# A helical minibinder against sulfate adenylyltransferase subunit 1

The starting design is a 69-residue minibinder that lays two helices across the strands and loops of its target, sulfate adenylyltransferase subunit 1 from Vibrionaceae. Every structure here is predicted, and every statement about binding is inferred from those structures, with nothing measured.

Target sequence: MAQSEVPLSDQLLADVVWMAESPLEVGRQYDIKVAGKKTVGTFTAIRHQVDINNLQTFSVESLALNGIGLCELNLTESIAVDAYKQCPDTGGFIIIDRLTNVTVGAGMIREALSAPVSEGRTDISAFEVELNALIRKHFPHWDAKDISKLLG

Starting binder: PLEALANLIEKVLEARKKNGKNSEEADELLEILFRIFEILIRDDDDDDDEEGEEAKEIYAILKKKYEES

A model of the two together, with the target as the first chain:
């Protein structure tokens, strides 16, 4: 199976408002509701939090209650990204804790950080992509096709 | 959650006044917060009860404050 950084990965940059007493946990799986559909998402980074009193940004490791931050989010399904690209007004999402089913935050997708990967013909692993790239780099006379373009 | 978001918007509106000449950051933040408010209203509006009407009134009041400032 390909490494998780890949899947299909809808790596997104989003503005997030946190609304729960339990702080945002990077690496924790949450339910993400976008356009009426739920998918599973994991926050992979918090780029900064905004100080609402002076509007400056600062680094944090977690987003606490009433915190506003710019976060990187990975979704396991590409449905939300496809909807966003079609209509940017569908970039809003609700964050739901999977254990309690309580809304813990909400956000707006700012941009996609990686091209979405179609699930169709994409059983190609990250190892195979890396190997292909090495072959193309060191053996250009073999004229190997760039298989990264077959991912989507 | 809407009450907390409303308070957050009011705080940003106040900070916007204090930072008047550099309010572009505040404007961007407010646009995001209002869009999030709309999303939460829409999600709650699956019910046709009166709670959805109160949220819409709060939204309108805050939006008017933003437009007047």
């Amino acid at each position: 199976m390909a490494q998780s950084e890949v899947p299909l990965s809808d790596q997104l940059l989003a503005d997030v408002v946190w609304m729960a007493e339990s702080p945002l946990e990077v690496g924790r799986q949450y339910d993400i509701k976008v356009a009426g559909k739920k998918t599973v998402g994991t926050f992979t980074a918090i780029r900064h939090q905004v100080d609402i009193n002076n509007l400056q940004t600062f680094s944090v490791e977690s987003l606490a209650l009433n915190g506003i931050g710019l976060c990187e989010l990975n979704l396991t399904e590409s449905i939300a990204v496809d909807a966003y690209k079609q209509c940017p007004d569908t970039g809003g999402f609700i964050i739901i804790d999977r254990l309690t089913n309580v809304t813990v935050g909400a956000g707006m997708i700012r941009e996609a950080l990686s091209a979405p990967v179609s699930e169709g013909r994409t059983d190609i692993s990250a190892f195979e992509v890396e190997l292909n790239a090495l072959i193309r780099k060191h053996f250009p006379h073999w004229d190997a096709k760039d298989i990264s373009k077959l991912l989507g | 959650p809407l009450e907390a978001l409303a308070n957050l918007i009011e705080k940003v509106l106040e900070a916007r006044k204090k930072n008047g000449k550099n309010s572009e950051e505040a404007d961007e933040l407010l646009e995001i917060l209002f869009r999030i408010f709309e999303i939460l209203i829409r999600d709650d509006d699956d019910d046709d009860d009166e709670e959805g009407e109160e949220a819409k009134e709060i939204y309108a009041i805050l939006k008017k404050k933003y437009e007047e400032s």

On binder helix 1, L8, K11 and V12 gather around target I52, with L8 also reaching target I68. On helix 2, L29 and L33 meet that same I68, and I32 lies against target D15. Further along, binder I36, I39 and L40 cover a largely nonpolar surface formed by target V17, M19, G92, I94, A106, G107 and M108. Salt bridges join binder R35 to target D89 and binder D43 to target K33.

Each variant adds binder mutations to the best design so far, called the reference, and is compared with it.

## Helix 1 beside target N66

What happens when L8F enlarges a helix 1 contact and D43N removes a charge from helix 2?

Prediction: a large loss in binding. Binder F8 keeps leucine's partners, target I52 and I68, and adds N66, while binder L5 picks up target V17. N43 trades the salt bridge with target K33 for a hydrogen bond and leaves target I94. Either the ring's bulk or the missing charge could be responsible.

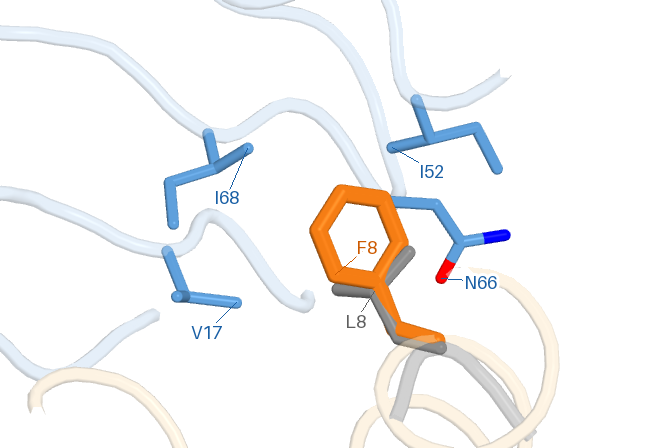
L8F, with the old side chain in gray, the new one in orange, and target V17, I52, N66 and I68 in blue. The close-ups each come from a single predicted structure, whose polar contacts are dashed; some don't hold up in repeat predictions, and the text doesn't count them.

What does A4V do near the beginning of helix 1?

Prediction: the modelled interaction gets stronger. Alanine only grazes target N66, whereas valine rests against both N66 and M19. Its extra methyl groups probably fill space that alanine leaves open. A4V joins the reference.

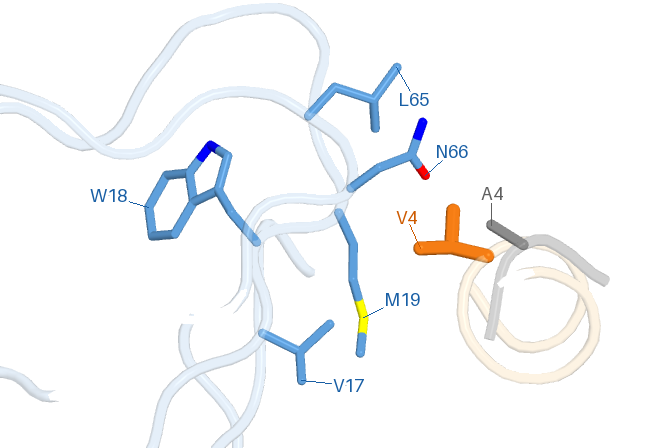
A4V beside target V17, W18, M19, L65 and N66.

## Helix 2 and the loop around target N53

How does the binder respond to I39L and L40F, neighbors on helix 2?

Prediction: binding stays about the same. Binder L39 keeps target G92 but exchanges I94 for F93. F40 retains target M19 and I94 and extends to T103 and A106. Meanwhile binder I36 loses target M108, and binder D43 loses target I94. These changes may offset one another, and neither mutation is kept.

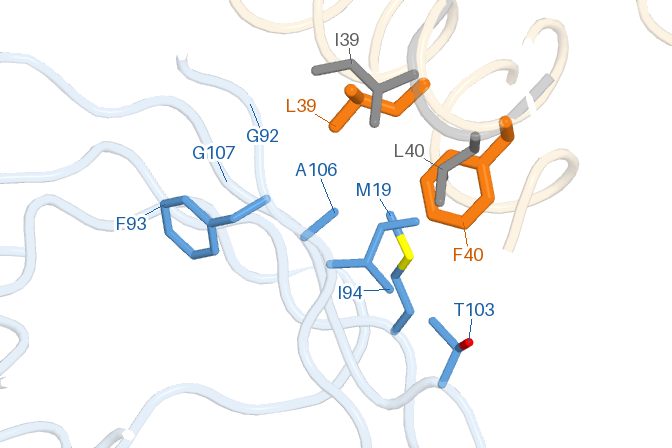
I39L and L40F among target M19, G92, F93, I94, T103 and A106.

What about A15V on helix 1, combined with I32L and D43W on helix 2?

Prediction: little change is expected. Binder V15 adds target L55 to its N53 contact, and L32 adds target M108 to D15. W43 gives up the salt bridge and lies along target K33, V34, A35, G92 and I94. Broader packing may compensate for the lost charge pair, but the reference stands.

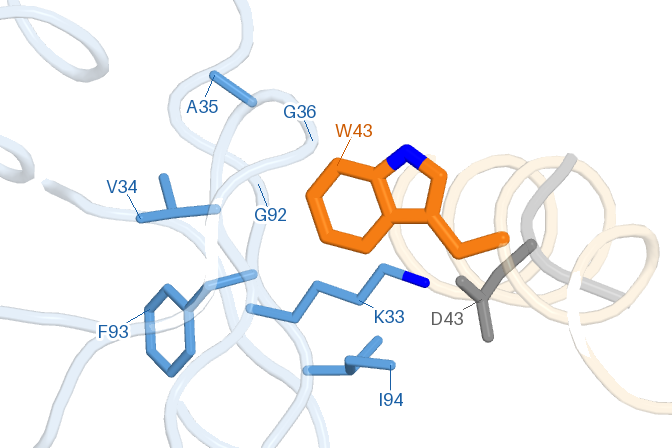
D43W near target K33, V34, A35, G92 and I94.

What follows from putting L29P and L40R into helix 2?

Prediction: this variant is less likely to bind, by the model. Binder P29 leaves target I68 and only brushes V50, while R40 keeps target I94 but loses M19. Binder I39 also loses target I94, although binder E25 gains a hydrogen bond to target Q56 and A26 meets target L55. Proline can distort a helix, and arginine brings charge to a nonpolar patch, so either could hurt.

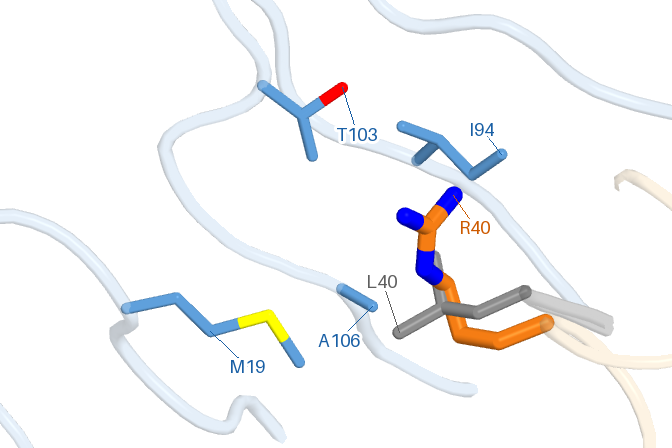
L40R with target M19, I94, T103 and A106.

Where do A15S, L29A and L33F, spread over both helices, leave the design?

Prediction: the modelled interaction gets much weaker. Binder S15 hydrogen-bonds to the backbone of target N53, and F33 reaches target V17 as well as I68. However, both A29 and binder L8 lose target I68, and binder I36 loses target M108. Poorer coverage of I68 is a plausible cause, though no single mutation can be blamed.

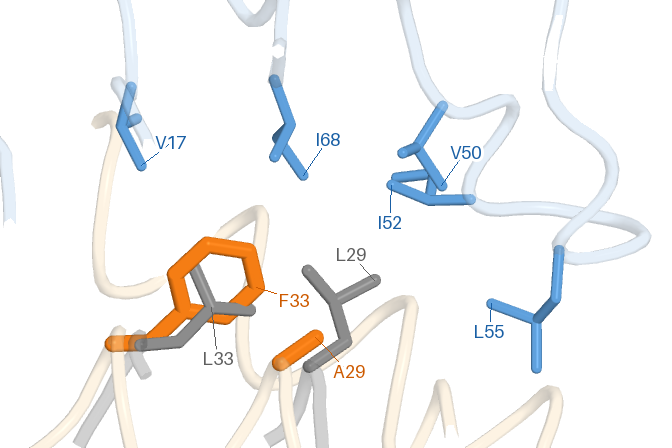
L29A and L33F with target V17, V50, I52, L55 and I68.

How does A15V fare when paired with S23R on helix 2?

Prediction: the pair is expected to help. Valine again spans target N53 and L55, where alanine meets only N53. Binder R23, like the serine it replaces, has no stable partner on the target. New hydrogen bonds link binder K11 to target N53 and binder N22 to the backbone of target N54. A snugger fit against this loop may explain the gain, but the earlier variant containing A15V was neutral, so valine cannot take sole credit. Both mutations enter the reference.

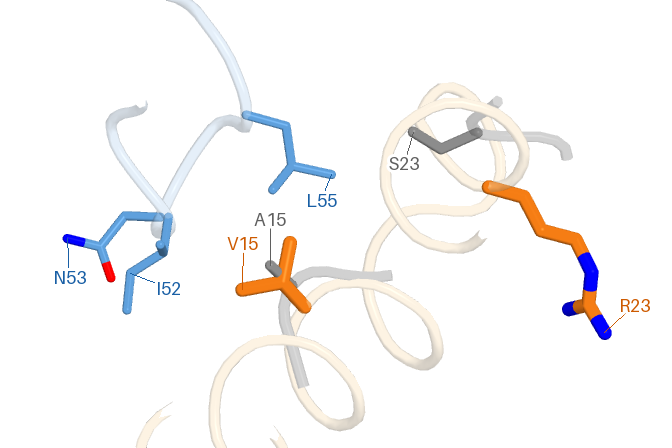
A15V and S23R with target I52, N53 and L55.

## The nonpolar center and its rim

What comes of combining L8F on helix 1 with I36V and L40Q on helix 2?

Prediction: a large loss, with no reliable placement of the binder on the target. In the reference, binder L8 touches target N66 and I68, I36 covers target V17 and A106 through M108, and L40 meets target M19, I94 and A106. Altering all three may disrupt the central fit, but there are no trustworthy new contacts to show how.

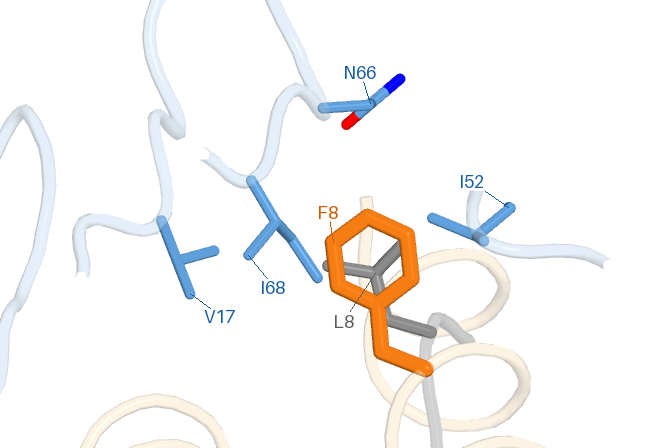
L8F with target V17, I52, N66 and I68.

Does K11R, which swaps one positive side chain for another on helix 1, matter?

Prediction: modelled binding holds level. Arginine lies against target I52 and hydrogen-bonds to N53, just as lysine does. Both offer a long nonpolar stem and a polar tip, which probably makes them interchangeable here. The reference keeps K11.

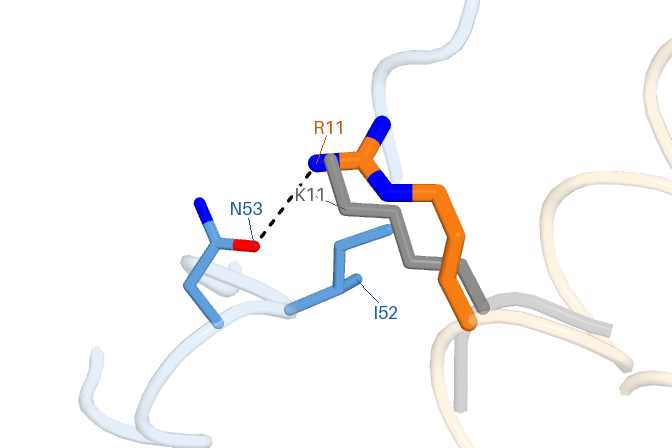
K11R beside target I52 and N53.

What is the effect of shortening a helix 2 side chain with I39V?

Prediction: no appreciable difference in binding. Valine preserves the contacts with target G92 and I94 and adds F93, while binder K11 loses its hydrogen bond to target N53. This site seems to accept either branched side chain, and the reference is unchanged.

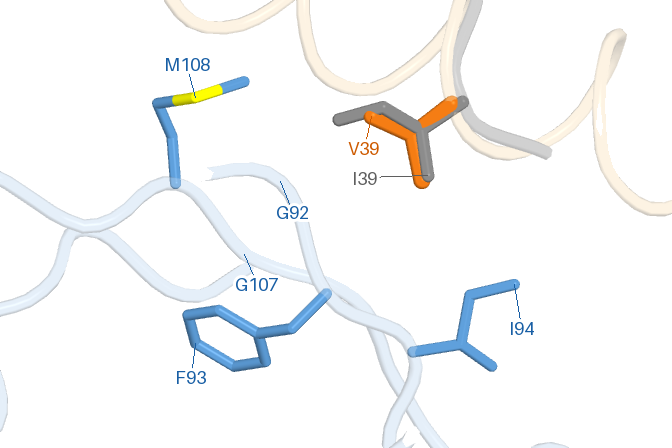
I39V against target G92, F93, I94, G107 and M108.

How do V15M on helix 1 and E25W on helix 2 behave together?

Prediction: they are expected to hurt. Binder M15 has valine's partners, target N53 and L55, and W25 adds target V50 to L55. Binder R35 gains target P88, but the hydrogen bonds from binder K11 and N22 to the target loop disappear. The larger side chains may hold that loop in a less favorable position.

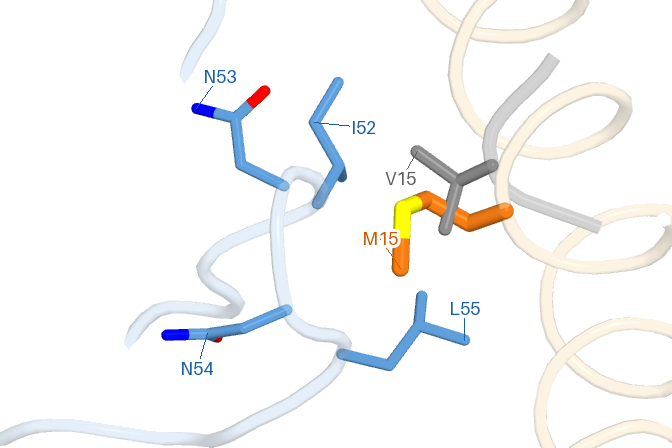
V15M alongside target I52, N53, N54 and L55.

What if helix 2 receives two tyrosines, N22Y and L40Y?

Prediction: the variant is predicted to bind worse. Binder Y22 touches target N54 but gives up the backbone hydrogen bond and the L55 contact. Y40 merely skims target I94 and T103, where leucine sits against M19, I94 and A106. Binder L8 gains target I52, yet binder K11 loses its hydrogen bond, I36 loses target M108 and D43 loses target I94. The fit appears looser at both mutated sites, so either may contribute.

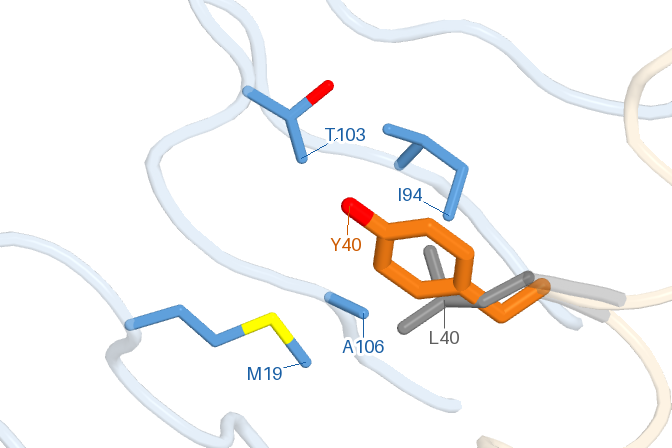
L40Y near target M19, I94, T103 and A106.

What does L8F do on its own?

Prediction: the binder is far less likely to bind, by the model. Leucine meets target N66 and I68, and phenylalanine adds target V17, I52 and G67. At the same time, binder L5 loses target V17, and K11 loses its hydrogen bond to target N53. The ring may be too bulky for helix 1 to sit well, despite touching more of the target. This mutation could also account for much of the loss in the earlier variants carrying it.

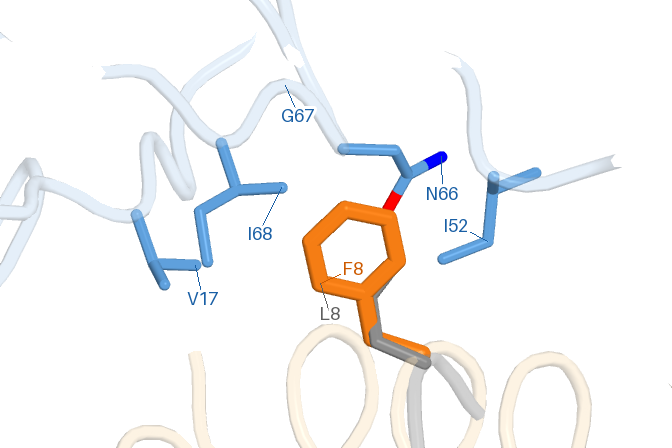
L8F among target V17, I52, N66, G67 and I68.

What happens when I39V, L40Y and D44L come together on helix 2?

Prediction: a gain in modelled binding. Binder V39 adds target F93 to G92 and I94. Y40 exchanges leucine's packing for a glancing touch on target I94, and position 44 has no consistent target contact before or after. Binder L8 gains target I52, while binder N22 loses its hydrogen bond to target N54. These contacts do not explain the gain, and I39V alone was neutral. All three mutations pass into the reference.

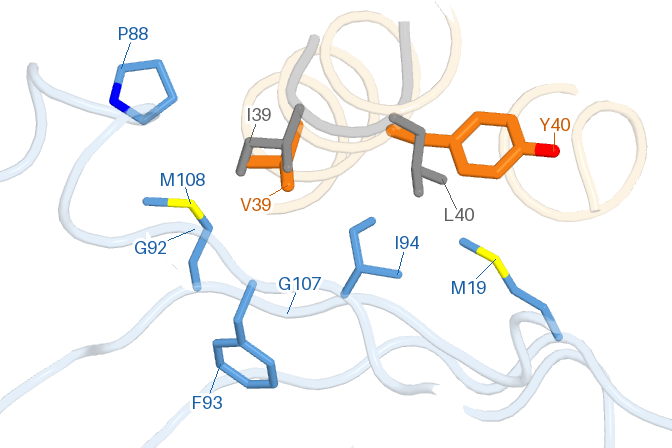
I39V and L40Y with target M19, P88, G92, F93, I94 and M108.

## Around target V17, I52 and D15

How does an aromatic ring fare early in helix 1, with L5F?

Prediction: this variant is predicted to bind better. Phenylalanine meets target V17 and M19, as leucine does, and its broad face may cover them more fully. Binder L8 shifts from target I68 to V17, and binder I36 gains target D15. The substitution that hurts at position 8 thus helps one turn away, and L5F is carried forward.

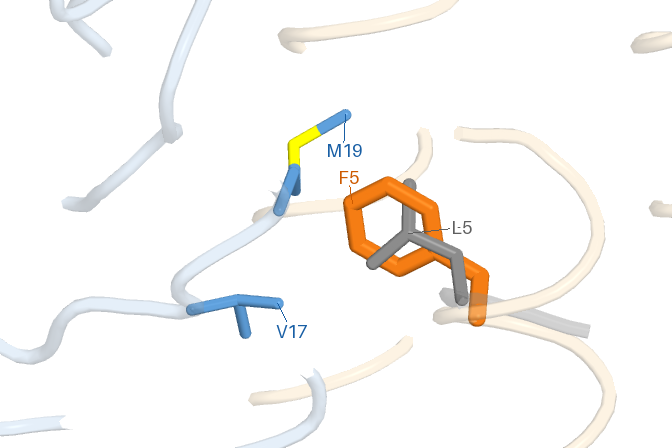
L5F against target V17 and M19.

What does K11R do in this updated reference?

Prediction: binding is expected to stay much the same. Arginine keeps the contact with target I52 and makes a hydrogen bond to N53 that lysine now lacks. Such a bond may bring little net benefit when water can satisfy the same groups. K11 stays.

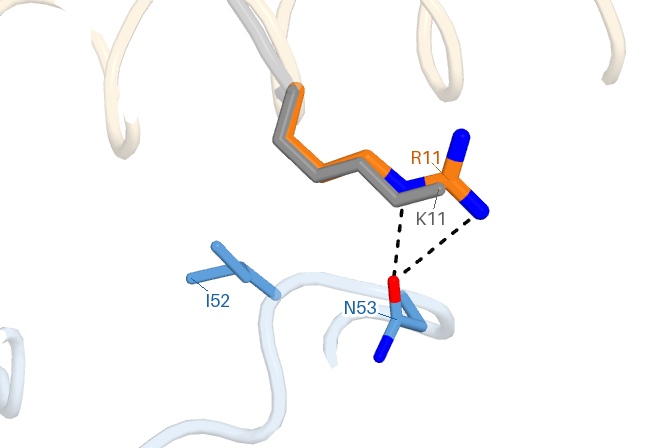
K11R next to target I52 and N53.

What about I32L, which moves the branch point of a helix 2 side chain?

Prediction: neither a gain nor a loss. Both isomers lie against target D15. Binder L8 returns from target V17 to I68, and binder E25 loses target L55. The site appears tolerant of either shape, and the reference retains I32.

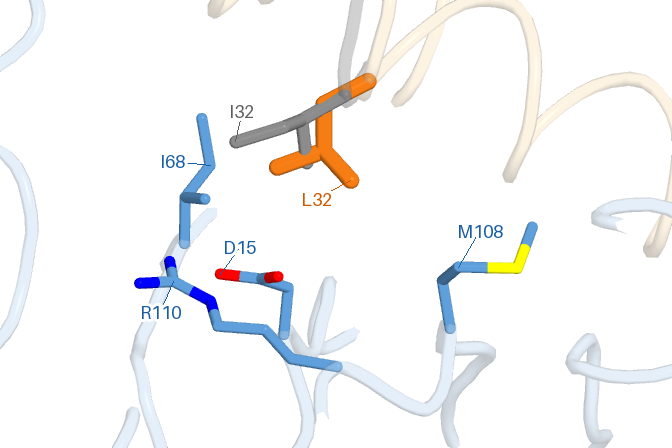
I32L with target D15, I68, M108 and R110.

## The whole interface

The best design carries A4V, L5F, A15V, S23R, I39V, L40Y and D44L. It is predicted to bind far better than the starting design, and its interface is modelled with confidence.

Final binder: PLEVFANLIEKVLEVRKKNGKNREEADELLEILFRIFEVYIRDLDDDDDEEGEEAKEIYAILKKKYEES

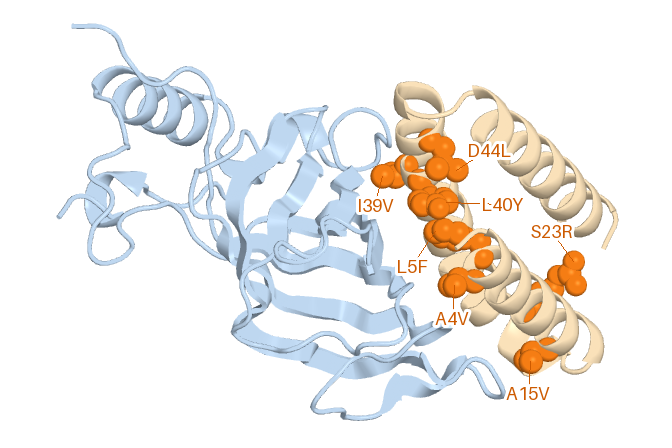
The final complex, with the target in pale blue, the binder in pale orange and the side chains that differ from the start as orange spheres.

The predictions favor a nonpolar face across both helices, with each side chain sized to its site. On binder helix 1, the clearest gains come from valine at 4, against target M19 and N66, and phenylalanine at 5, over target V17 and M19. Leucine is preferred at 8. Binder V12 and either lysine or arginine at 11 meet target I52, while valine at 15 reaches target N53 and L55.

On helix 2, the favored designs keep L29 and L33 against target I68, and I36 across target V17 and A106 through M108. Branched nonpolar residues suit binder positions 32 and 39. Position 40 accommodates leucine or, in some combinations, an aromatic residue. At the edge, binder R42 and D43 form salt bridges with target D89 and K33 respectively, though no variant isolates their value.

The predictions argue most firmly against phenylalanine at binder position 8. With less certainty, because the mutations come in groups, they also discourage proline or alanine at 29, arginine or glutamine at 40, and extra bulk at 15, 22 and 25 near the target's N53 loop.